The target, a bacterial ester cyclase: MFSSYFSIMSSVLEAAKKFYEVYNDKKLDLIDSIFTDDYVGHVNAHDIVGSANAKGFIGGFLEGIPNAFYDVKESFVNGDKVTCRWVCTGTQTGNFYGMPATNKDVNVNGITIFRIADGKIAELWNVWDQFTLVEQLKA

The starting 63-residue minibinder: MLSKKARELLKRILVPAVFSAMIQNDTMVRANPEKYKKDPEFKKKADEMAKLLTDLINEVMKL

Predicted starting complex, target first:
């Protein structure tokens, strides 16, 4: 017997998981299909509006840290929202938003809340420890 | 003549702000690749901002 509750929960969680597949599996092409047309990402102190800006932001991250890996430690689903607590690791071997390669390792924590609509990411709120990341690269 | 404690506090305040601006400028360029190639004013402003922010983050980290 198939439960529609489990299908809905799986669909919401799978939409959020695709966000991390972009980073972990280097699947930048997914960005064109995982967001709604009106997507907004609230990342710390600034907004990333639309898929073109999201692709720019993620592409810049992966140019700087091409082996970036998001380890999602916990996920919580409530209705159309998914909360993920994660740790991101990698090594800065490329130009990272204007910072030349340091070859230093990063290990930073963050939390992202995703709002899912029609199986796609419509909005997210992300906070992560920017100070610790820069300290690790400049230390 | 700032104390060591004051310099560390300034670094903690300024690093996230400067780094966020660096991300925003870089993302803007990456999201508009044809404009960056073909619009000299857009390119000039983006490159000048990138240089300013890179110089600034390096100075802030010396605090």
């Amino acid at each position: 017997m198939f439960s529609s509750y489990f299908s809905i929960m799986s669909s919401v969680l799978e939409a959020a998981k695709k966000f991390y597949e972009v980073y972990n599996d280097k699947k930048l092409d997914l960005i064109d299909s995982i967001f709604t047309d009106d997507y907004v990402g609230h990342v710390n102190a600034h907004d990333i509006v639309g898929s073109a800006n999201a692709k720019g932001f993620i592409g810049g991250f992966l140019e700087g840290i091409p082996n970036a890996f998001y380890d999602v430690k916990e996920s919580f689903v409530n209705g159309d929202k998914v909360t993920c607590r994660w740790v991101c690791t990698g090594t800065q071997t490329g130009n990272f938003y204007g910072m030349p390669a340091t070859n230093k390792d990063v290990n930073v924590n963050g939390i992202t809340i995703f709002r899912i609509a029609d199986g796609k990411i419509a909005e997210l709120w992300n906070v992560w420890d920017q100070f610790t990341l820069v300290e690790q690269l400049k230390a | 003549m700032l104390s060591k404690k004051a310099r560390e506090l300034l670094k903690r305040i300024l690093v996230p702000a400067v780094f966020s601006a660096m991300i925003q400028n870089d993302t803007m360029v990456r999201a508009n690749p044809e404009k960056y190639k073909k619009d000299p004013e857009f390119k000039k402003k983006a490159d000048e901002m990138a240089k300013l922010l890179t110089d600034l983050i390096n100075e802030v980290m010396k605090l």

The binder's first helix lay across the site, from target Phe131 and Val134, past a hydrophobic patch around Phe96, Tyr97, Met99 and Trp128, to His46 and the target helix spanning Ala52 to Glu63. Its third helix met the target near Lys138. All structures and outcomes here were computed, with binding judged from modelled complexes rather than measured. Each design added swaps to the incumbent, the best design up to that point.

The first design combined Thr27Tyr and Arg30Asn. Thr27 had touched target Asn53, Gly56 and Phe57, while Arg30 lay over target Gly56 and Gly60 and formed a salt bridge with Glu63. The pair was predicted to diminish binding greatly. No reliable pose emerged, so contacts could not explain the result, though losing the charge pair may have contributed.

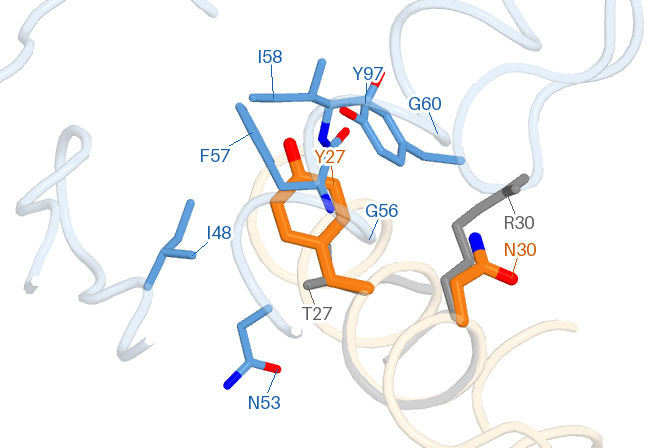
Thr27Tyr and Arg30Asn overlaid on the earlier pose, with old side chains gray, new ones orange and target residues, including Asn53, Phe57 and Gly60, blue. Throughout, dashed lines are the polar contacts of just the one model drawn; only those that persist from model to model count as bonds in the text.

Pro16Ser and Ala31Asn replaced a proline against target Phe131 and an alanine against target Ala52 and Asn53. The modelled interaction got much weaker. Ser16 made a backbone hydrogen bond with target Gln130 and Asn31 bonded to target Asn53, but binder Glu8 now sat near target Glu135. Repulsion, or the cost of burying polar groups, may have outweighed the new bonds.

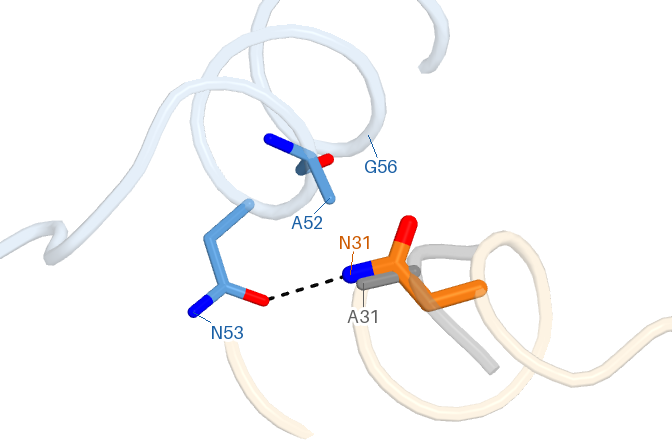
Ala31Asn beside target Ala52, Asn53 and Gly56.

Glu8Gln changed a residue that only grazed target Phe131, and Asp26Thr one resting on target Tyr97. This design was expected to be a stronger binder and became the incumbent. Gln8 made no lasting contact, Thr26 stayed on Tyr97, and binder Met22 joined it there. Binder Gln24 and Arg30 gained hydrogen bonds to target His46 and the Gly56 backbone, respectively. Shedding negative charge, near target Glu135 or beside the aromatic ring, plausibly helped.

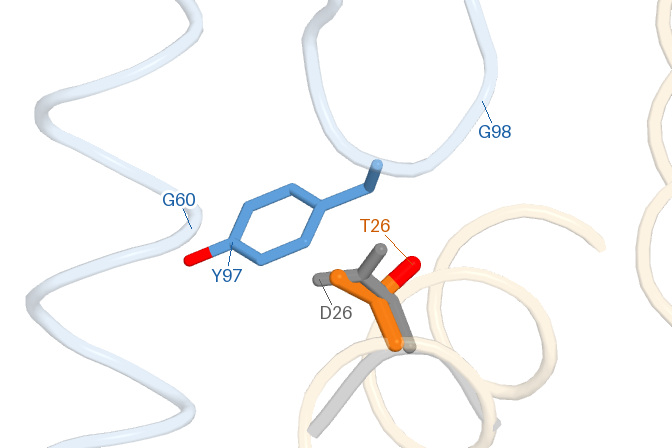
Asp26Thr with target Tyr97 and Gly98.

Next, Pro16Gln was paired with Thr27Tyr, at positions touching target Phe131 and target Asn53, Gly56 and Phe57, respectively. The modelled interaction got weaker. Gln16 only brushed the target, and although Tyr27 reached target Ile48 as well, binder Gln24 lost target His46. The larger side chain may have disturbed the neighbouring fit.

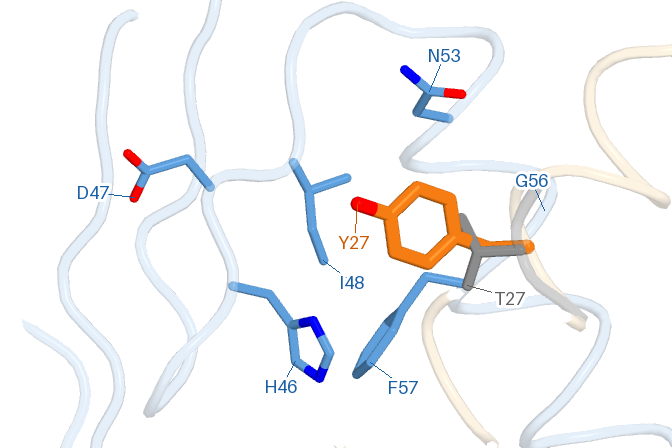
Thr27Tyr among target His46, Ile48, Asn53 and Phe57.

In the third helix, Ile57Leu and Asn58Asp replaced an isoleucine that skimmed target Met99 and Val134 and an asparagine with no persistent contact in the incumbent. The swaps were predicted to boost binding and were carried forward. Leu57 settled against both hydrophobic residues, and Asp58 formed a salt bridge with target Lys138. Better shape, complementary charge or both could account for the gain.

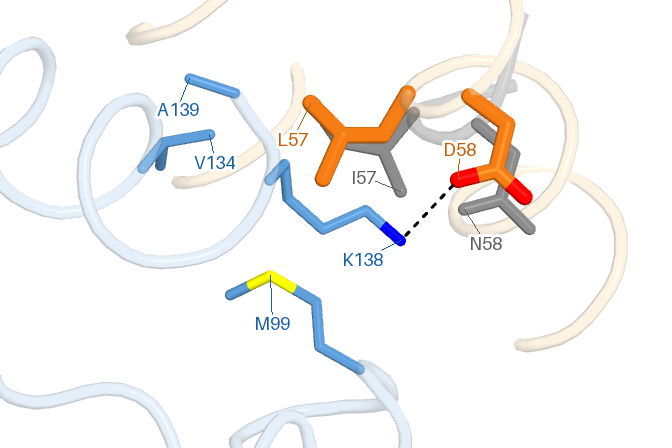
Ile57Leu and Asn58Asp facing target Met99, Val134 and Lys138.

Lys11Gln and Met61Asp came next. Lys11 had formed a salt bridge with target Glu135, and Met61 had lain along target Val134, Glu135 and Lys138. The result was expected to be a weaker binder. Gln11 lost contact, Asp61 held only Lys138, now through a salt bridge, and binder Leu57 left Val134. The new charge pair apparently could not repay those losses.

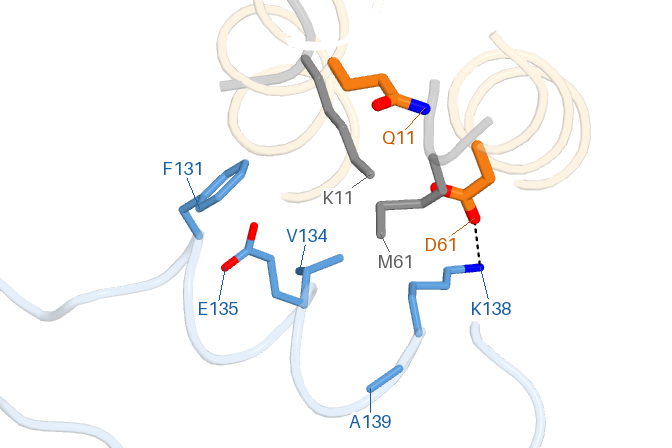
Met61Asp and Lys11Gln near target Val134, Glu135 and Lys138.

Val15Arg and Phe19Trp changed a valine touching target Phe131 and Val134 and a phenylalanine nestled in the hydrophobic patch. The modelled interaction became far weaker. Arg15 paired with target Glu135, but Trp19 lacked the old contacts with target Tyr97, Trp128, Gln130 and Leu133, suggesting that the larger ring could not sit in the same place.

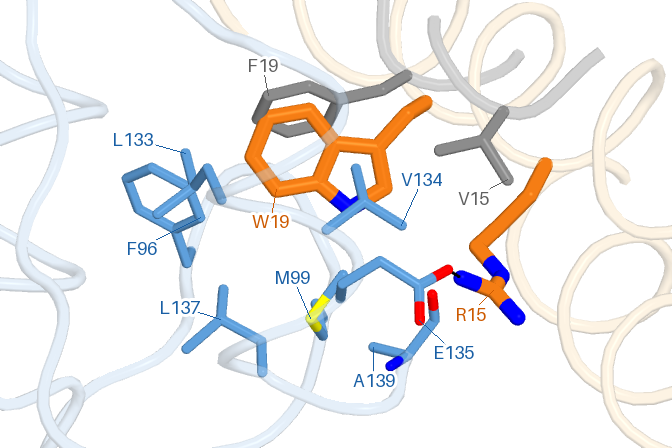
Phe19Trp and Val15Arg with target Phe96, Met99, Val134 and Glu135.

Arg12Leu altered a contact with target Phe131, and Leu57Glu the contacts with target Met99 and Val134. Together they were predicted to diminish binding sharply. Leu12 kept Phe131, though binder Pro16 lost it, and Glu57 no longer reached Met99. A carboxylate probably suited that nonpolar surface poorly.

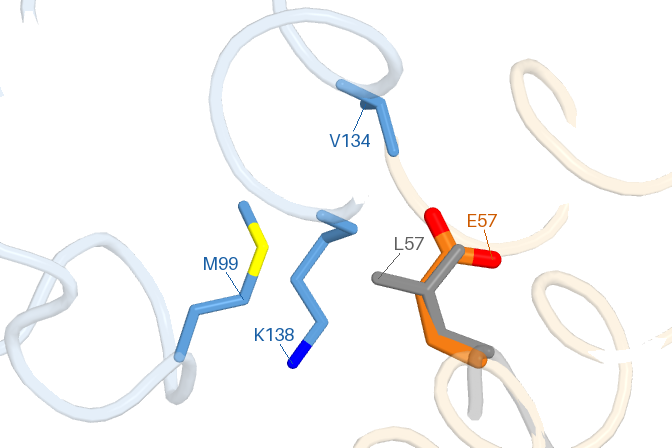
Leu57Glu beside target Met99, Val134 and Lys138.

Ile23Gln and Gln24Asn replaced residues lying against target Phe57 and Tyr97 and against target His46, respectively. Predicted binding was essentially unchanged, and the incumbent stayed. Gln23 kept both aromatic contacts while Asn24 fell away from His46, suggesting that position 23 tolerated polarity and that the contact at 24 was dispensable.

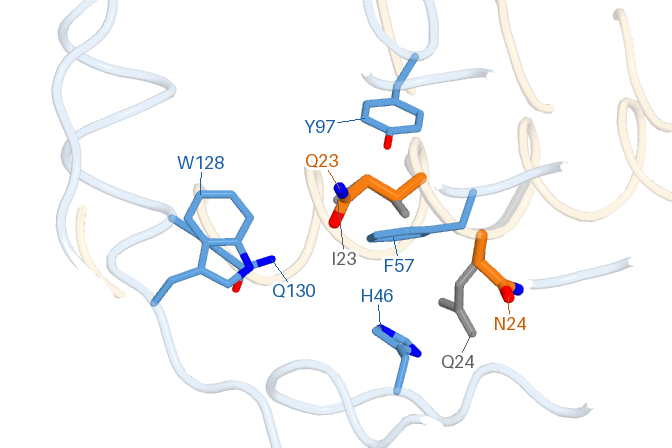
Ile23Gln and Gln24Asn near target His46, Phe57 and Tyr97.

Met22Arg and Ile23Leu changed neighbours that shared target Tyr97, with Met22 also touching target Gly98 and Ile23 target Phe57. This design was expected to be a much weaker binder. It could not be placed on the target with confidence, leaving it unclear whether the added charge or the altered branching was responsible.

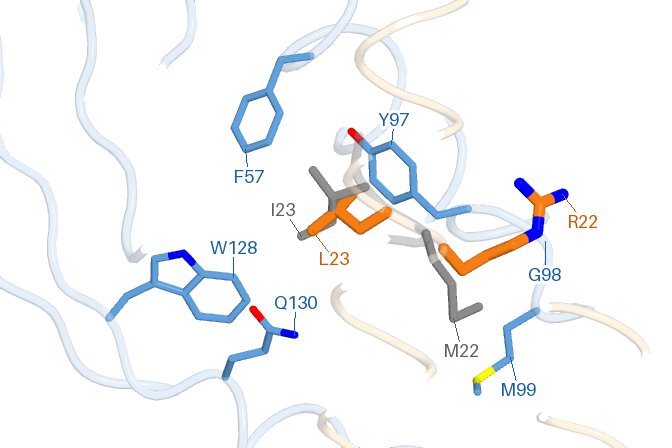
Ile23Leu and Met22Arg with target Phe57, Tyr97 and Gly98.

Arg30Ser replaced the arginine that crossed the target's glycines to Glu63, and Met61Glu the methionine along target Val134, Glu135 and Lys138. The modelled interaction got far weaker, again without a dependable pose. Serine could hardly have spanned the arginine's reach, and glutamate may have been repelled by Glu135, but both explanations remained conjecture.

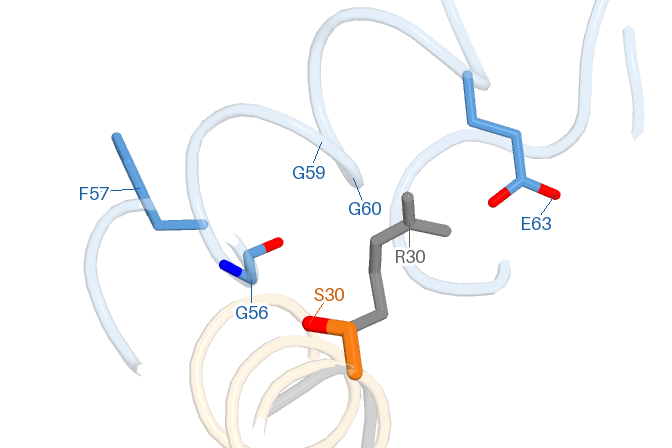
Arg30Ser overlaid on the earlier pose, by target Gly56, Gly59, Gly60 and Glu63.

Pro16His with Thr27Tyr revisited the proline on target Phe131 and the threonine on target Asn53, Gly56 and Phe57. The combination was predicted to diminish binding. His16 kept Phe131 and added a backbone hydrogen bond with target Gln130, while Tyr27 again reached target Ile48 and binder Gln24 again lost target His46. The repetition cast suspicion on tyrosine's bulk, although that swap was never tested alone.

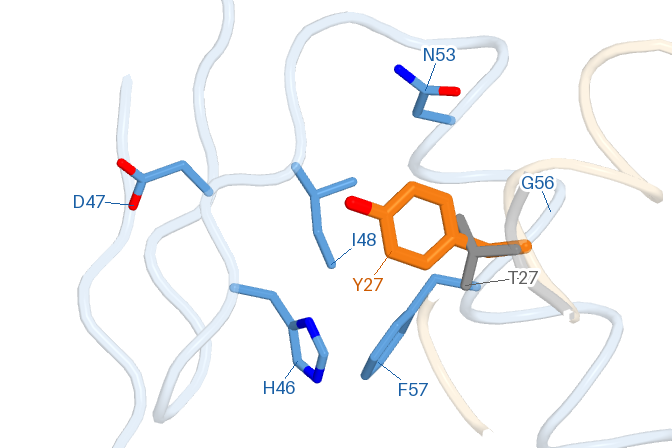
Thr27Tyr with target His46, Ile48, Gly56 and Phe57.

Ile23Asn and Met61Gln put amides in place of the isoleucine on target Phe57 and Tyr97 and the methionine on target Val134, Glu135 and Lys138. A weaker binder was predicted. Asn23 retained both rings, but Gln61 kept only Lys138, and binder Thr54 lost its hydrogen bond to the target Gly98 backbone. Reduced packing at position 61 seemed the likelier cause.

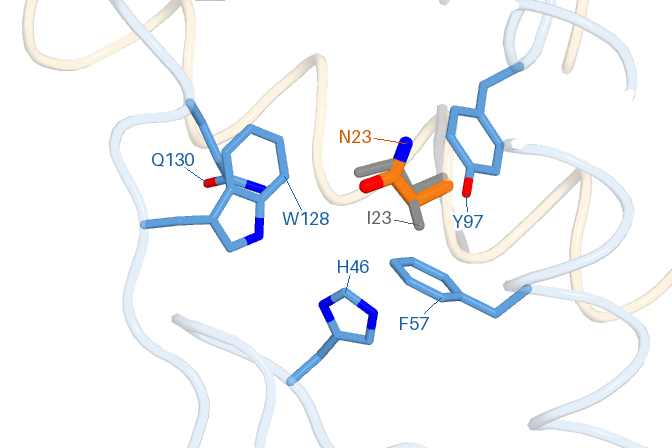
Ile23Asn amid target His46, Phe57 and Tyr97.

Val15Trp and Gln24Ile replaced the valine on target Phe131 and Val134 and the glutamine on target His46. They were predicted to diminish binding greatly. Ile24 kept His46, but Trp15 traded Phe131 for target Met99, and binder Leu57 and Met61 both lost Val134. The bulky ring probably crowded them away.

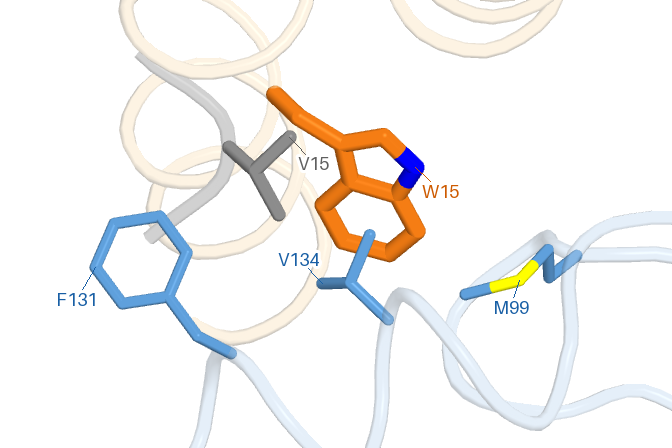
Val15Trp with target Met99, Phe131 and Val134.

Asn25Phe changed a residue with no regular target partner, and Met61Gln again replaced the methionine along target Val134, Glu135 and Lys138. The modelled interaction weakened. Phe25 found no partner either, Gln61 once more held only target Lys138, and binder Phe19 lost target Trp128. This added to the case that the methionine's nonpolar contact mattered.

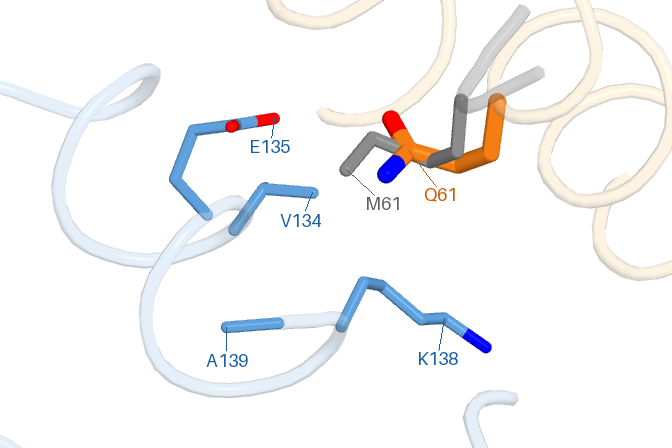
Met61Gln beside target Val134, Glu135 and Lys138.

Lys11Tyr and Ala31Tyr replaced the lysine paired with target Glu135 and the alanine against target Ala52 and Asn53. The design was expected to be a far weaker binder. Tyr11 touched target Phe131 and hydrogen-bonded to Glu135, and Tyr31 kept the alanine's partners, but binder Thr27 lost target Gly56. The missing salt bridge or crowding at position 31 may have been responsible.

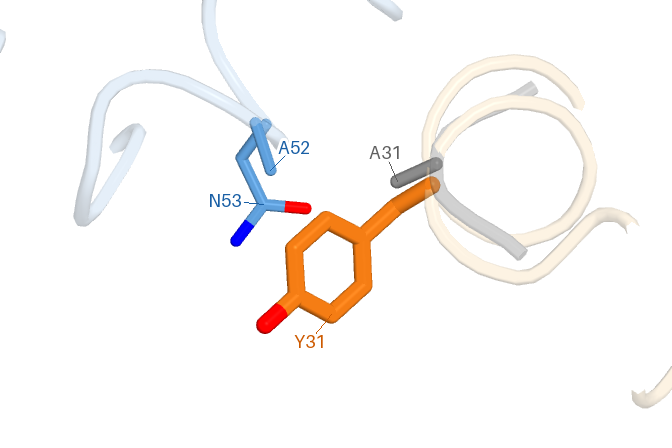
Ala31Tyr against target Ala52 and Asn53.

Ser20Thr and Ile23Thr changed a serine that touched target His46 and hydrogen-bonded to target Gln130, and the isoleucine on target Phe57 and Tyr97. The modelled interaction got stronger, making this the incumbent. Both threonines kept those contacts, while Thr20 added target Ala45 and Thr23 a hydrogen bond to His46. Offering a methyl and a hydroxyl together probably suited this partly polar surface.

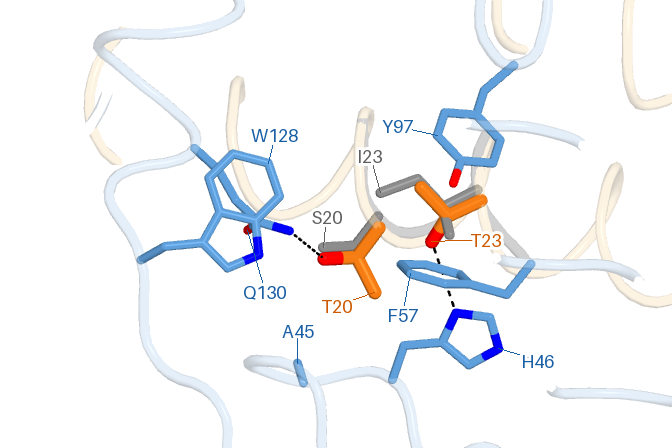
Ile23Thr and Ser20Thr among target Ala45, His46, Phe57, Tyr97 and Gln130.

That design was the best overall and was expected to be a much stronger binder than the start. It carried Glu8Gln, Ser20Thr, Ile23Thr, Asp26Thr, Ile57Leu and Asn58Asp.

The final sequence: MLSKKARQLLKRILVPAVFTAMTQNTTMVRANPEKYKKDPEFKKKADEMAKLLTDLLDEVMKL

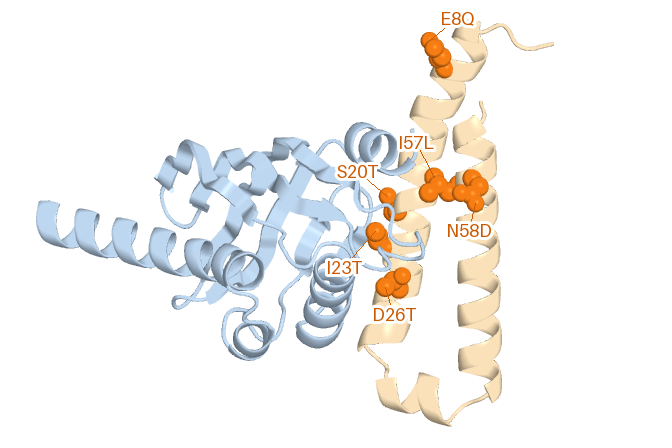
The final complex, with the target pale blue, the binder pale orange and side chains that differ from the start as orange spheres.

The predictions favored a binder with a hydrophobic core of contacts: Phe19 in the target's aromatic patch, Met22 on target Tyr97, and Val15, Leu57 and Met61 around target Val134. Beside these they favored compact threonines at binder positions 20, 23, 26 and 27 and alanine at 31, with matched charges at the edges, Arg30 for target Glu63 and Asp58 for target Lys138. They disfavored designs with larger aromatics at 15, 19, 27 or 31, polar replacements at 57 or 61, or swaps of Lys11, Pro16 or Arg30. Because every swap came with a partner, these single-position preferences remained inferences, but a new hydrogen bond or salt bridge seldom made up for lost packing in the models.